Recognition of alpha-galactosidase by a small binder

The starting design was a minibinder of 65 residues that lay along an exposed strand of an ecdysozoan alpha-galactosidase. All structures and binding effects described here were computed predictions, and none was measured.

Target sequence: MDCVKYPRSCINENLYMEMADALVQGGYREAGYTNVHVDDCWMGRERDRASGRLVADPIRFPSGMRNLARYMHARGLKFGIYEDYGTKTCAGFPGSYGYLKVDADTFAEWEVDYLKLDGCNIDTDLMPKG

Starting design: SPPNYPIPMRLIFEFKDEDGNDVTLEAERMYMIPDEEEMTGTATDQDGDEWDVTVSNYGVTVEKQ

Folding the sequences together gives this model.
């Protein structure tokens, strides 16, 4: 079960803020558990039409991903995000194909600390082209 | 043309090698190549071995050093 069947009820910004608070209050941060990673299904179904940028789902992440990253940083935690380098993510949200620079710049502006880049929905050439 | 610039975040790639073994690459020093719309750099796998990595519109190309 999971975000594929029930994407609007699976993850949201409050879940990750609660995870961050638990890592701090439960002593996990002091024990070395310092990463909070947002998995697939965080983004809206469409990119912003004017800029081409990825947007967080407005219902599940109404404060946006930069705000979430800053929430983590205020608590001494690192913030990770998921994207696919193909046309769509494993769950069918927009991938980075054709938008690699826009997306990298967007995640940098959001102060993301690490990015898991997946390849669910495009044939990949693991050899140099040519 | 705009200069290449460093990606200010760690990139993580997971895939299976030719023998079906899981490989995880972590790249701290990837660069954006704006003219080519690709990212390139080096990554370290779970055994500490280094790989060359390129991410482009044709997918991810990885090559163990």
């Amino acid at each position: 079960m999971d975000c594929v069947k029930y994407p609007r009820s699976c993850i949201n910004e409050n879940l990750y803020m609660e995870m961050a608070d638990a890592l701090v209050q439960g002593g996990y941060r002091e024990a070395g558990y310092t990463n909070v990673h947002v998995d697939d299904c965080w983004m809206g179904r469409e990119r912003d039409r004017a800029s081409g940028r990825l947007v967080a789902d407005p219902i599940r992440f109404p404060s946006g991903m930069r705000n979430l990253a800053r929430y983590m940083h205020a608590r001494g935690l690192k913030f990770g995000i998921y994207e696919d380098y193909g046309t769509k993510t494993c769950a069918g949200f927009p991938g980075s194909y054709g938008y690699l620079k826009v997306d990298a710049d967007t995640f940098a502006e959001w102060e993301v600390d690490y990015l898991k880049l997946d390849g669910c929905n495009i044939d990949t050439d693991l050899m140099p082209k040519g | 043309s705009p200069p290449n610039y460093p990606i200010p975040m760690r990139l993580i790639f997971e895939f299976k090698d030719e023998d079906g073994n899981d490989v995880t690459l972590e790249a701290e020093r990837m660069y954006m190549i704006p003219d080519e719309e690709e990212m390139t750099g080096t990554a370290t796998d779970q055994d500490g071995d280094e790989w060359d990595v390129t991410v482009s519109n044709y997918g991810v190309t990885v090559e163990k050093q």

The binder's first strand paired with the target's, through backbone hydrogen bonds from Arg10 and Ile12 to target Asp113, Leu115 and Leu117. Binder Leu11 and Phe13 rested on those leucines, and Glu14 formed a salt bridge with target Lys116. In the preceding binder loop, Tyr5, Pro8 and Met9 met the target helix running from Leu100 to Ala108, with Tyr5 hydrogen bonded to its Asp105. Farther along the binder, Val55 touched target Leu100 and Leu117, Asn57 bonded to the backbone of target Gly98, and Val60 lay against target Tyr85. Each mutant was built on the current lead, the best design up to that point, and compared with it.

The first mutant, Ile7 to Tyr in the binder's opening loop, was predicted to destabilize the complex greatly. Isoleucine had only grazed target Ala104, and the larger ring settled against it. However, binder Tyr5 lost its hold on target Lys101 and Asp105, and Met9 left target Asp113. The added bulk apparently gained one contact by disturbing its neighbors.

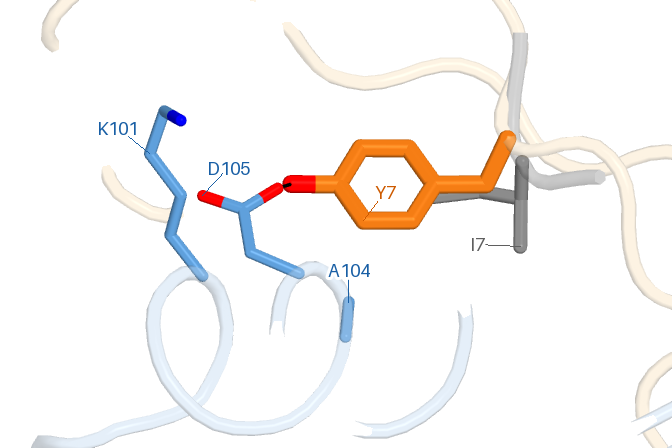
Ile7 to Tyr near target Lys101, Ala104 and Asp105, with the old side chain gray, the new one orange and target residues blue. Throughout, dashed lines are the polar contacts of just the one model drawn; a bond that most other predictions lack is treated as absent in the text.

Swapping Glu14 to Phe in the first strand, with Ser56 to Leu in the fifth, was expected to weaken binding severely. Phe14 still lay against target Lys116 and gained a backbone hydrogen bond to target Leu117, but an uncharged ring could not keep the salt bridge. Leu56, like the serine, hardly reached target Leu100. The cost could not be assigned to either swap alone.

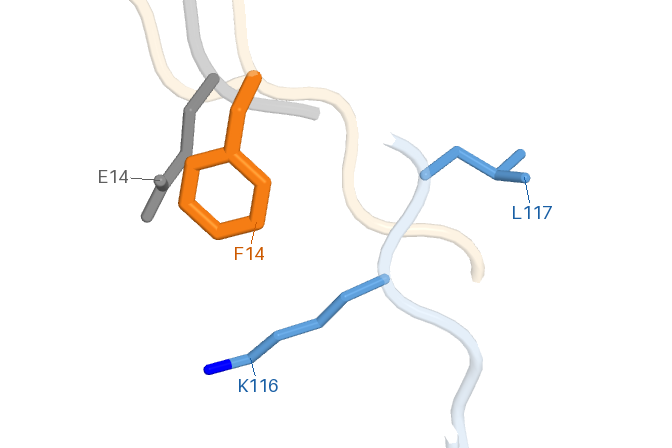
Glu14 to Phe beside target Lys116 and Leu117.

Ser56 to Thr was a probable wash in the predictions. Threonine kept the hydroxyl and added a methyl group, yet stayed at the fringe of target Leu100. Binder Met39 reached that leucine and Asn57 rearranged its hydrogen bonds, while Tyr5 slipped off target Lys101. The starting design remained the current lead.

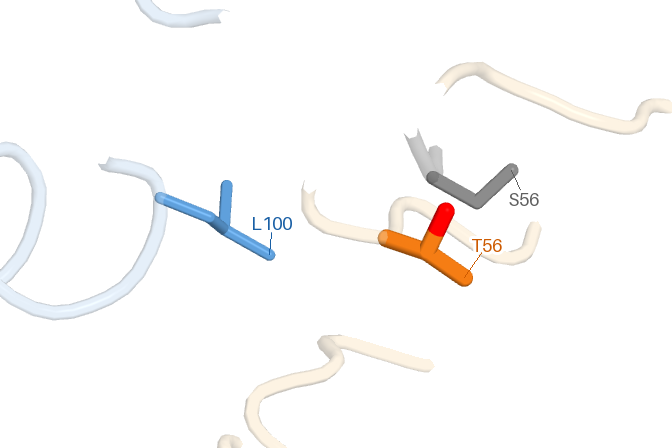
Ser56 to Thr near target Leu100.

Phe13 to Leu, in the first strand, put predicted binding up against the current lead. Both side chains rested on target Leu117, and binder Met39 now made contact with target Leu100. A smaller, more flexible hydrophobic group may have let the two surfaces settle together more comfortably. This mutant became the current lead.

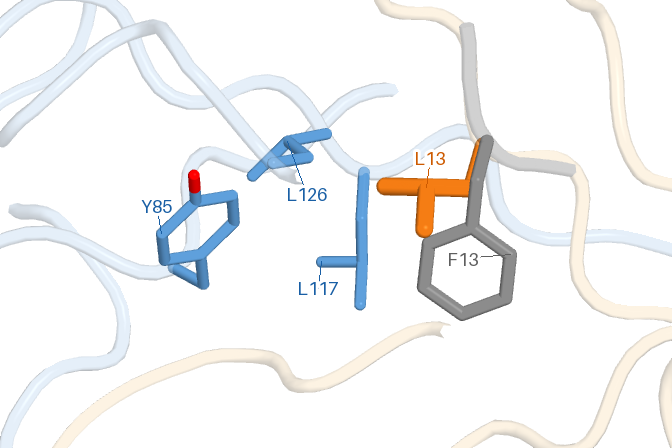
Phe13 to Leu among target Tyr85, Leu117 and Leu126.

With Ile12 to Tyr introduced, modelled affinity held steady. The ring lay against target Tyr114 as isoleucine had, and the backbone bonds to target Leu115 and Leu117 survived, as suited a pairing made by the main chain. Binder Asn57 gained bonds to target Gly98 and Tyr99, Met9 traded target Leu115 for Ala104, and Tyr5 left target Lys101. The swap was not kept.

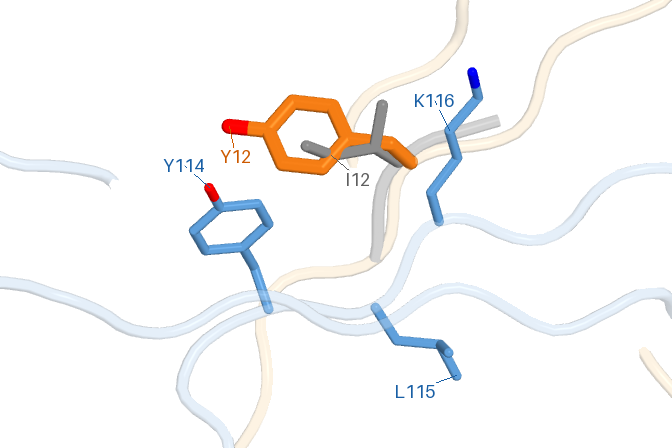
Ile12 to Tyr beside target Tyr114, Leu115 and Lys116.

Gly59 to Val and Val62 to Ile, both in the sixth strand, together destabilized the modelled complex. Val59 brushed target Ile122, Asp123 and Asp125, where glycine had made no lasting contact, and Ile62 kept the existing contact with target Leu126. Binder Asn57 and Tyr58 moved against target Tyr97, but Val55 lost target Leu117. Extra bulk in this strand may have loosened the nonpolar packing nearby.

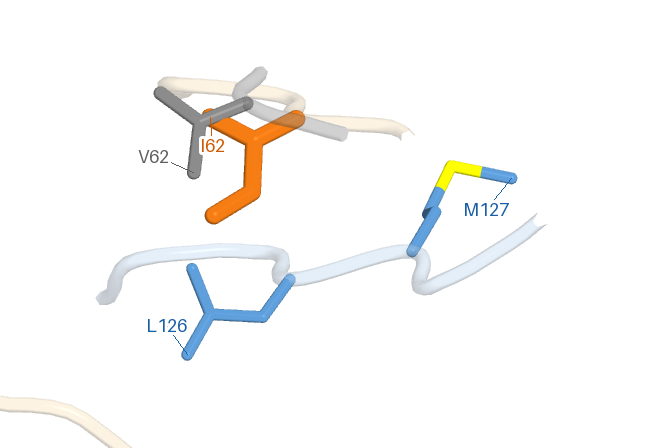
Val62 to Ile beside target Leu126 and Met127.

Val60 to Leu, in the same strand, was expected to leave binding about unchanged. The longer side chain kept target Tyr85 but gave up target Leu126, while binder Val55 reached Tyr85 and Glu63 reached target Lys129. Either aliphatic residue seemed adequate against the tyrosine ring, and the current lead kept its valine.

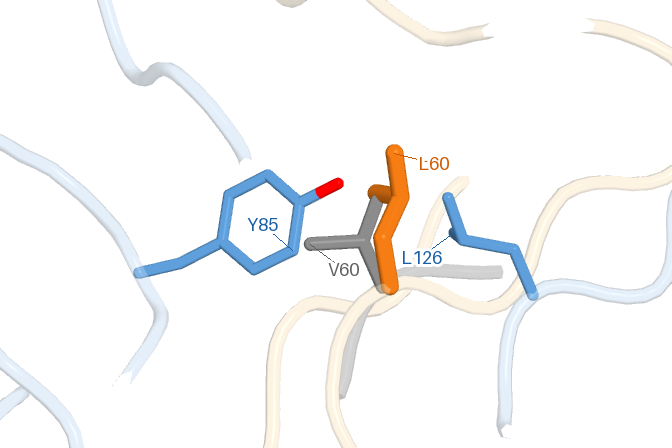
Val60 to Leu near target Tyr85 and Leu126.

Pro8 to Gln in the opening loop, combined with Leu13 to Phe, was a probable impairment to modelled binding. Gln8 still touched target Ala108, and Phe13 still touched target Leu117. Yet binder Met9, Leu11 and Met39 lost target Val112, Leu117 and Leu100, respectively. The result agreed with the earlier preference for leucine at position 13, so the cost of removing the rigid proline, if any, remained unknown.

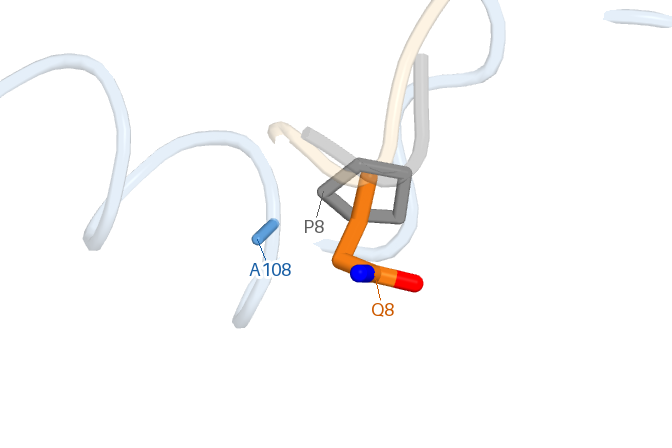
Pro8 to Gln beside target Ala108.

Tyr5 to Phe, with Glu38 to Met in the fourth strand, sent predicted binding far below that of the current lead. Phe5 still lay on target Lys101 but lacked the hydroxyl that had bonded to target Asp105. Position 38 barely met target Leu100 with either residue, and new bonds from binder Glu37 to the target backbone did not compensate. The missing hydroxyl was a plausible cause, although the double swap could not establish it.

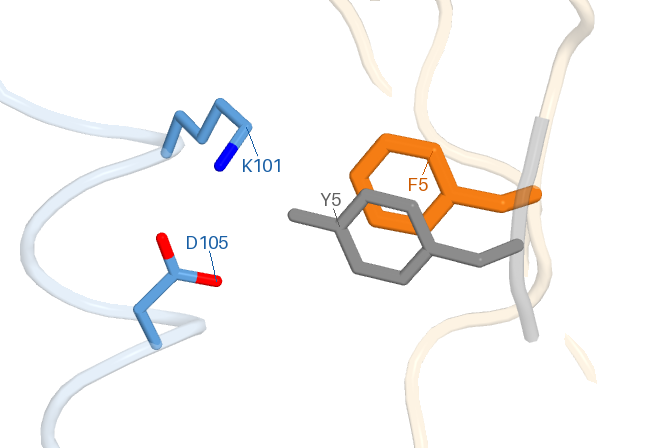
Tyr5 to Phe beside target Lys101 and Asp105.

With Asn57 to Tyr and Tyr58 to Trp introduced into one binder loop, computed affinity fell. Asparagine had nestled against target Gly98 and bonded to the backbone of target Leu100, whereas Tyr57 leaned on target Tyr97. Trp58 lost even the light touch its predecessor had on that residue, and the binder shifted position. Larger rings seemed ill suited to a stretch of target that offered backbone groups to a compact amide.

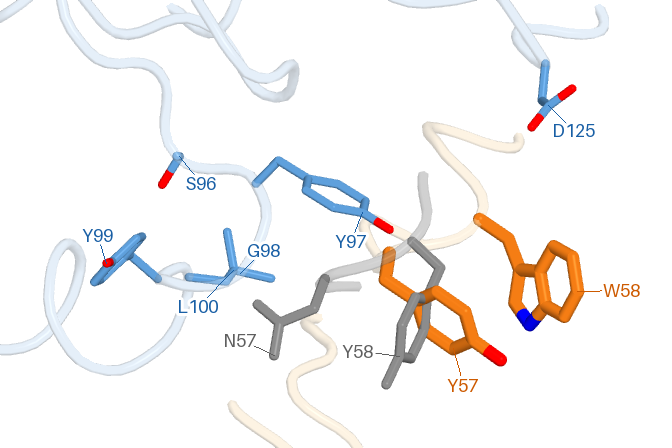
Asn57 to Tyr and Tyr58 to Trp near target Ser96 through Leu100 and Asp125.

Leu11 to Val and Ile12 to Tyr, neighbors in the first strand, together stabilized the predicted complex. The shorter Val11 largely withdrew from target Leu115 and Leu117, while Tyr12 preserved its position's contacts. Backbone pairing grew, with binder Glu14 bonding to target Leu117 and Asn57 to target Gly98, although Glu14 also came close to the like charge of target Asp118. Since Tyr12 alone had been neutral, the gain pointed to valine, by itself or with the tyrosine. Valine favors strand geometry and may have allowed closer pairing. Both swaps entered the current lead.

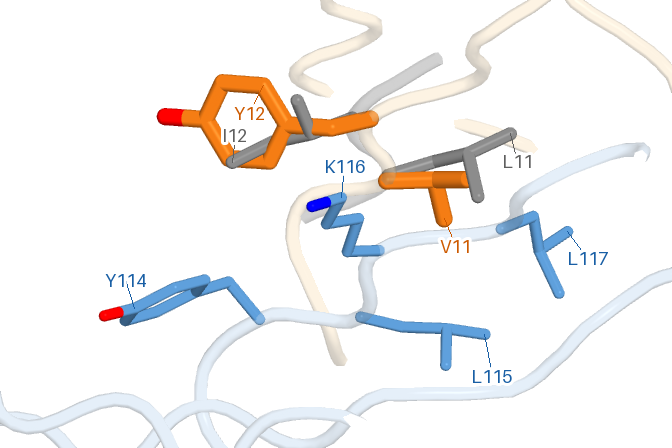
Leu11 to Val and Ile12 to Tyr along target Tyr114, Leu115, Lys116 and Leu117.

Arg29 to Lys was expected to make little difference to binding. The swap preserved a positive charge in a binder loop where neither residue kept any contact with the target. Binder Met9 lost a contact with target Tyr114 at no evident cost, and the current lead stood.

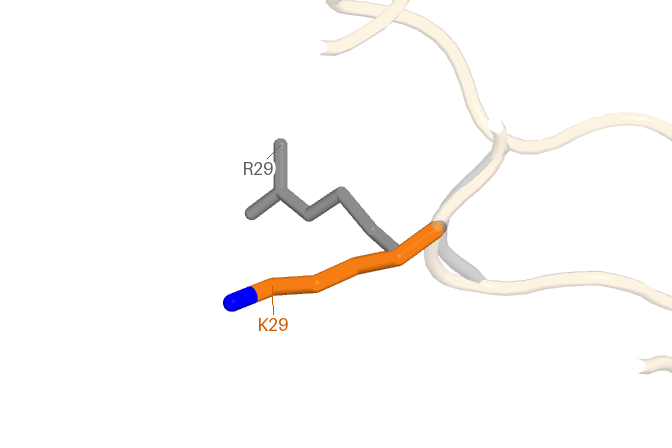
Arg29 to Lys, with no target residue close enough to be drawn.

Glu14 to Val with Ser56 to Trp was a probable improvement in predicted binding. Val14 retained the backbone bonds to target Tyr85 and Leu117, losing both the salt bridge to target Lys116 and the close approach to target Asp118. Trp56 only skimmed target Leu100. Relief of charge repulsion or valine's preference for strands may have helped, but neither swap was tested alone. The salt bridge was dispensable here, so its loss was a doubtful explanation for the earlier result with Phe14 and Leu56. This mutant became the current lead.

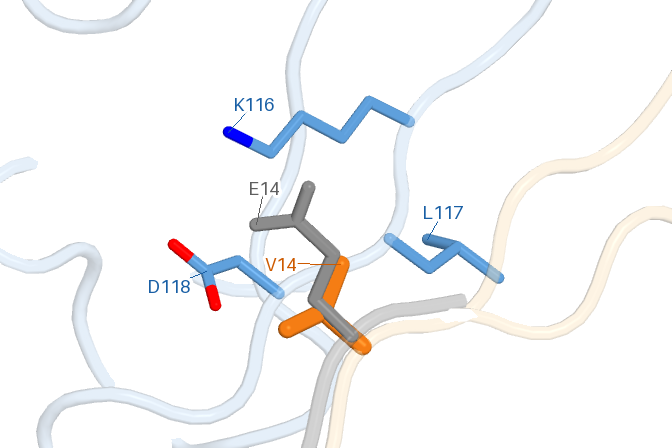
Glu14 to Val beside target Lys116, Leu117 and Asp118.

Arg10 to Met left predicted binding flat against the current lead. The first strand's backbone bonds to target Asp113 and Leu115 persisted, Met10 added a contact with target Tyr114, and binder Met9 regained target Leu115. The position appeared to contribute through its main chain, with little need for a charge. Arginine was retained.

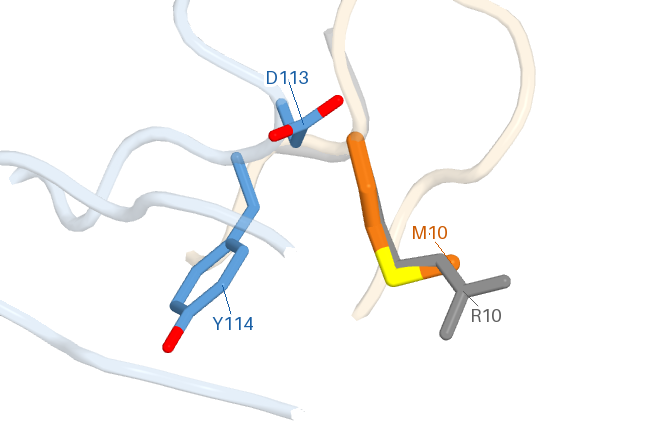
Arg10 to Met beside target Asp113 and Tyr114.

With Tyr5 to Leu and Tyr12 to Phe introduced, modelled affinity fell steeply. Leu5 could not bond to target Asp105 and found no stable contact. Phe12 kept both the packing on target Tyr114 and the strand pairing. Suspicion therefore rested on position 5, although a cost at position 12 was not excluded.

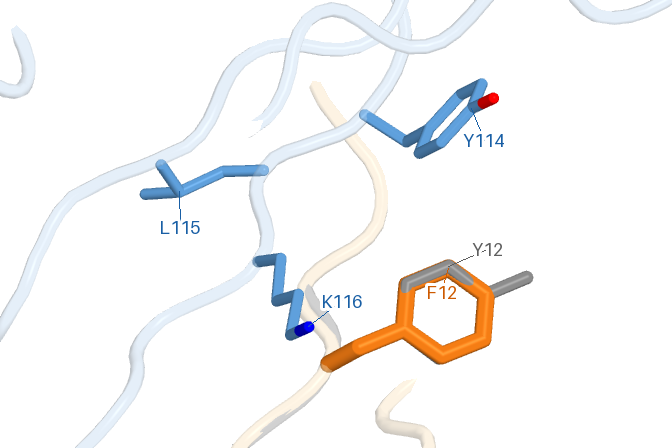
Tyr12 to Phe beside target Tyr114, Leu115 and Lys116.

Tyr5 to Glu, on its own, destabilized the predicted complex. The hydrogen bond to target Asp105 disappeared, and glutamate, a like charge and no donor when ionized, made no lasting contact. This mutant isolated the position. All three replacements of Tyr5 had lost the same bond, which suggested that its hydroxyl mattered.

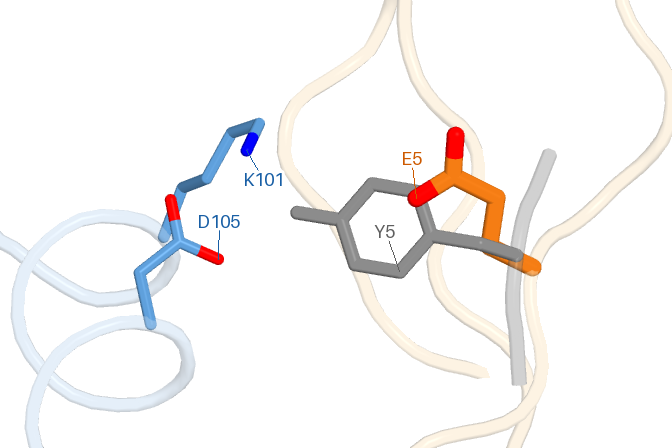
Tyr5 to Glu near target Lys101 and Asp105.

Glu38 to Asp with Asn57 to Asp was expected to weaken binding. Position 38 stayed marginal to target Leu100. Asn57 had bonded to the backbone of target Gly98, Tyr99 and Leu100, but Asp57 only brushed target Tyr97 and Gly98. Aspartate has much the same shape without the amide's donor group, a likely though unisolated cause. New contacts from binder Val11 to target Leu117, and from Phe15 and Val60 to target Thr124, did not make up the loss.

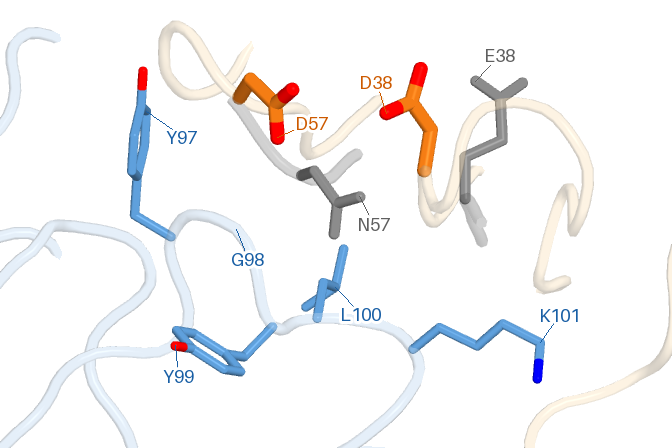
Asn57 to Asp and Glu38 to Asp near target Tyr97 through Lys101.

The best design overall carried Leu11 to Val, Ile12 to Tyr, Phe13 to Leu, Glu14 to Val and Ser56 to Trp. It was predicted to bind far better than the starting design, with a confidently modelled interface.

Final design: SPPNYPIPMRVYLVFKDEDGNDVTLEAERMYMIPDEEEMTGTATDQDGDEWDVTVWNYGVTVEKQ

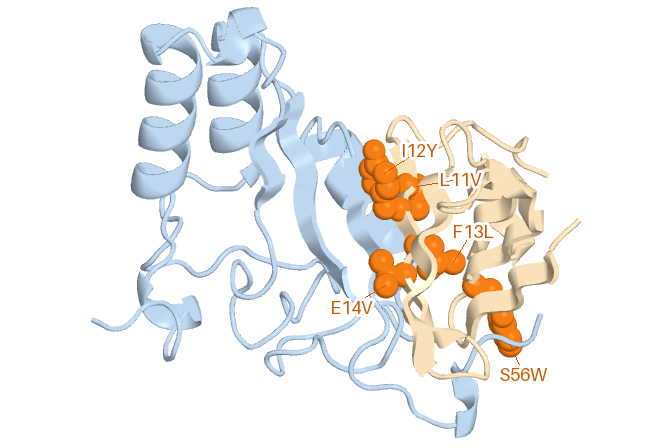
The final complex, with the target pale blue, the binder pale orange and the side chains that differ from the start as orange spheres.

The predictions favored a binder whose positions 10, 12 and 14 paired backbone to backbone with target Asp113, Leu115 and Leu117. Along that strand they preferred modest aliphatic residues: valine at 11, leucine at 13 against target Tyr85 and Leu117, and, with less certainty, valine at 14. Positions 10 and 12 accepted more than one kind of side chain. On the flanks, they favored tyrosine at 5 for target Asp105 and asparagine at 57 for the target backbone from Gly98 to Leu100. Nonpolar residues completed the interface, with binder Pro8 and Met9 on target Ala108, Met39 and Val55 on target Leu100, and valine or leucine at 60 on target Tyr85. The predictions argued against replacing Tyr5 or placing a bulky ring at 7 or 13 and, on the weaker evidence of paired swaps, against replacing Asn57 or enlarging positions 59 and 62 together.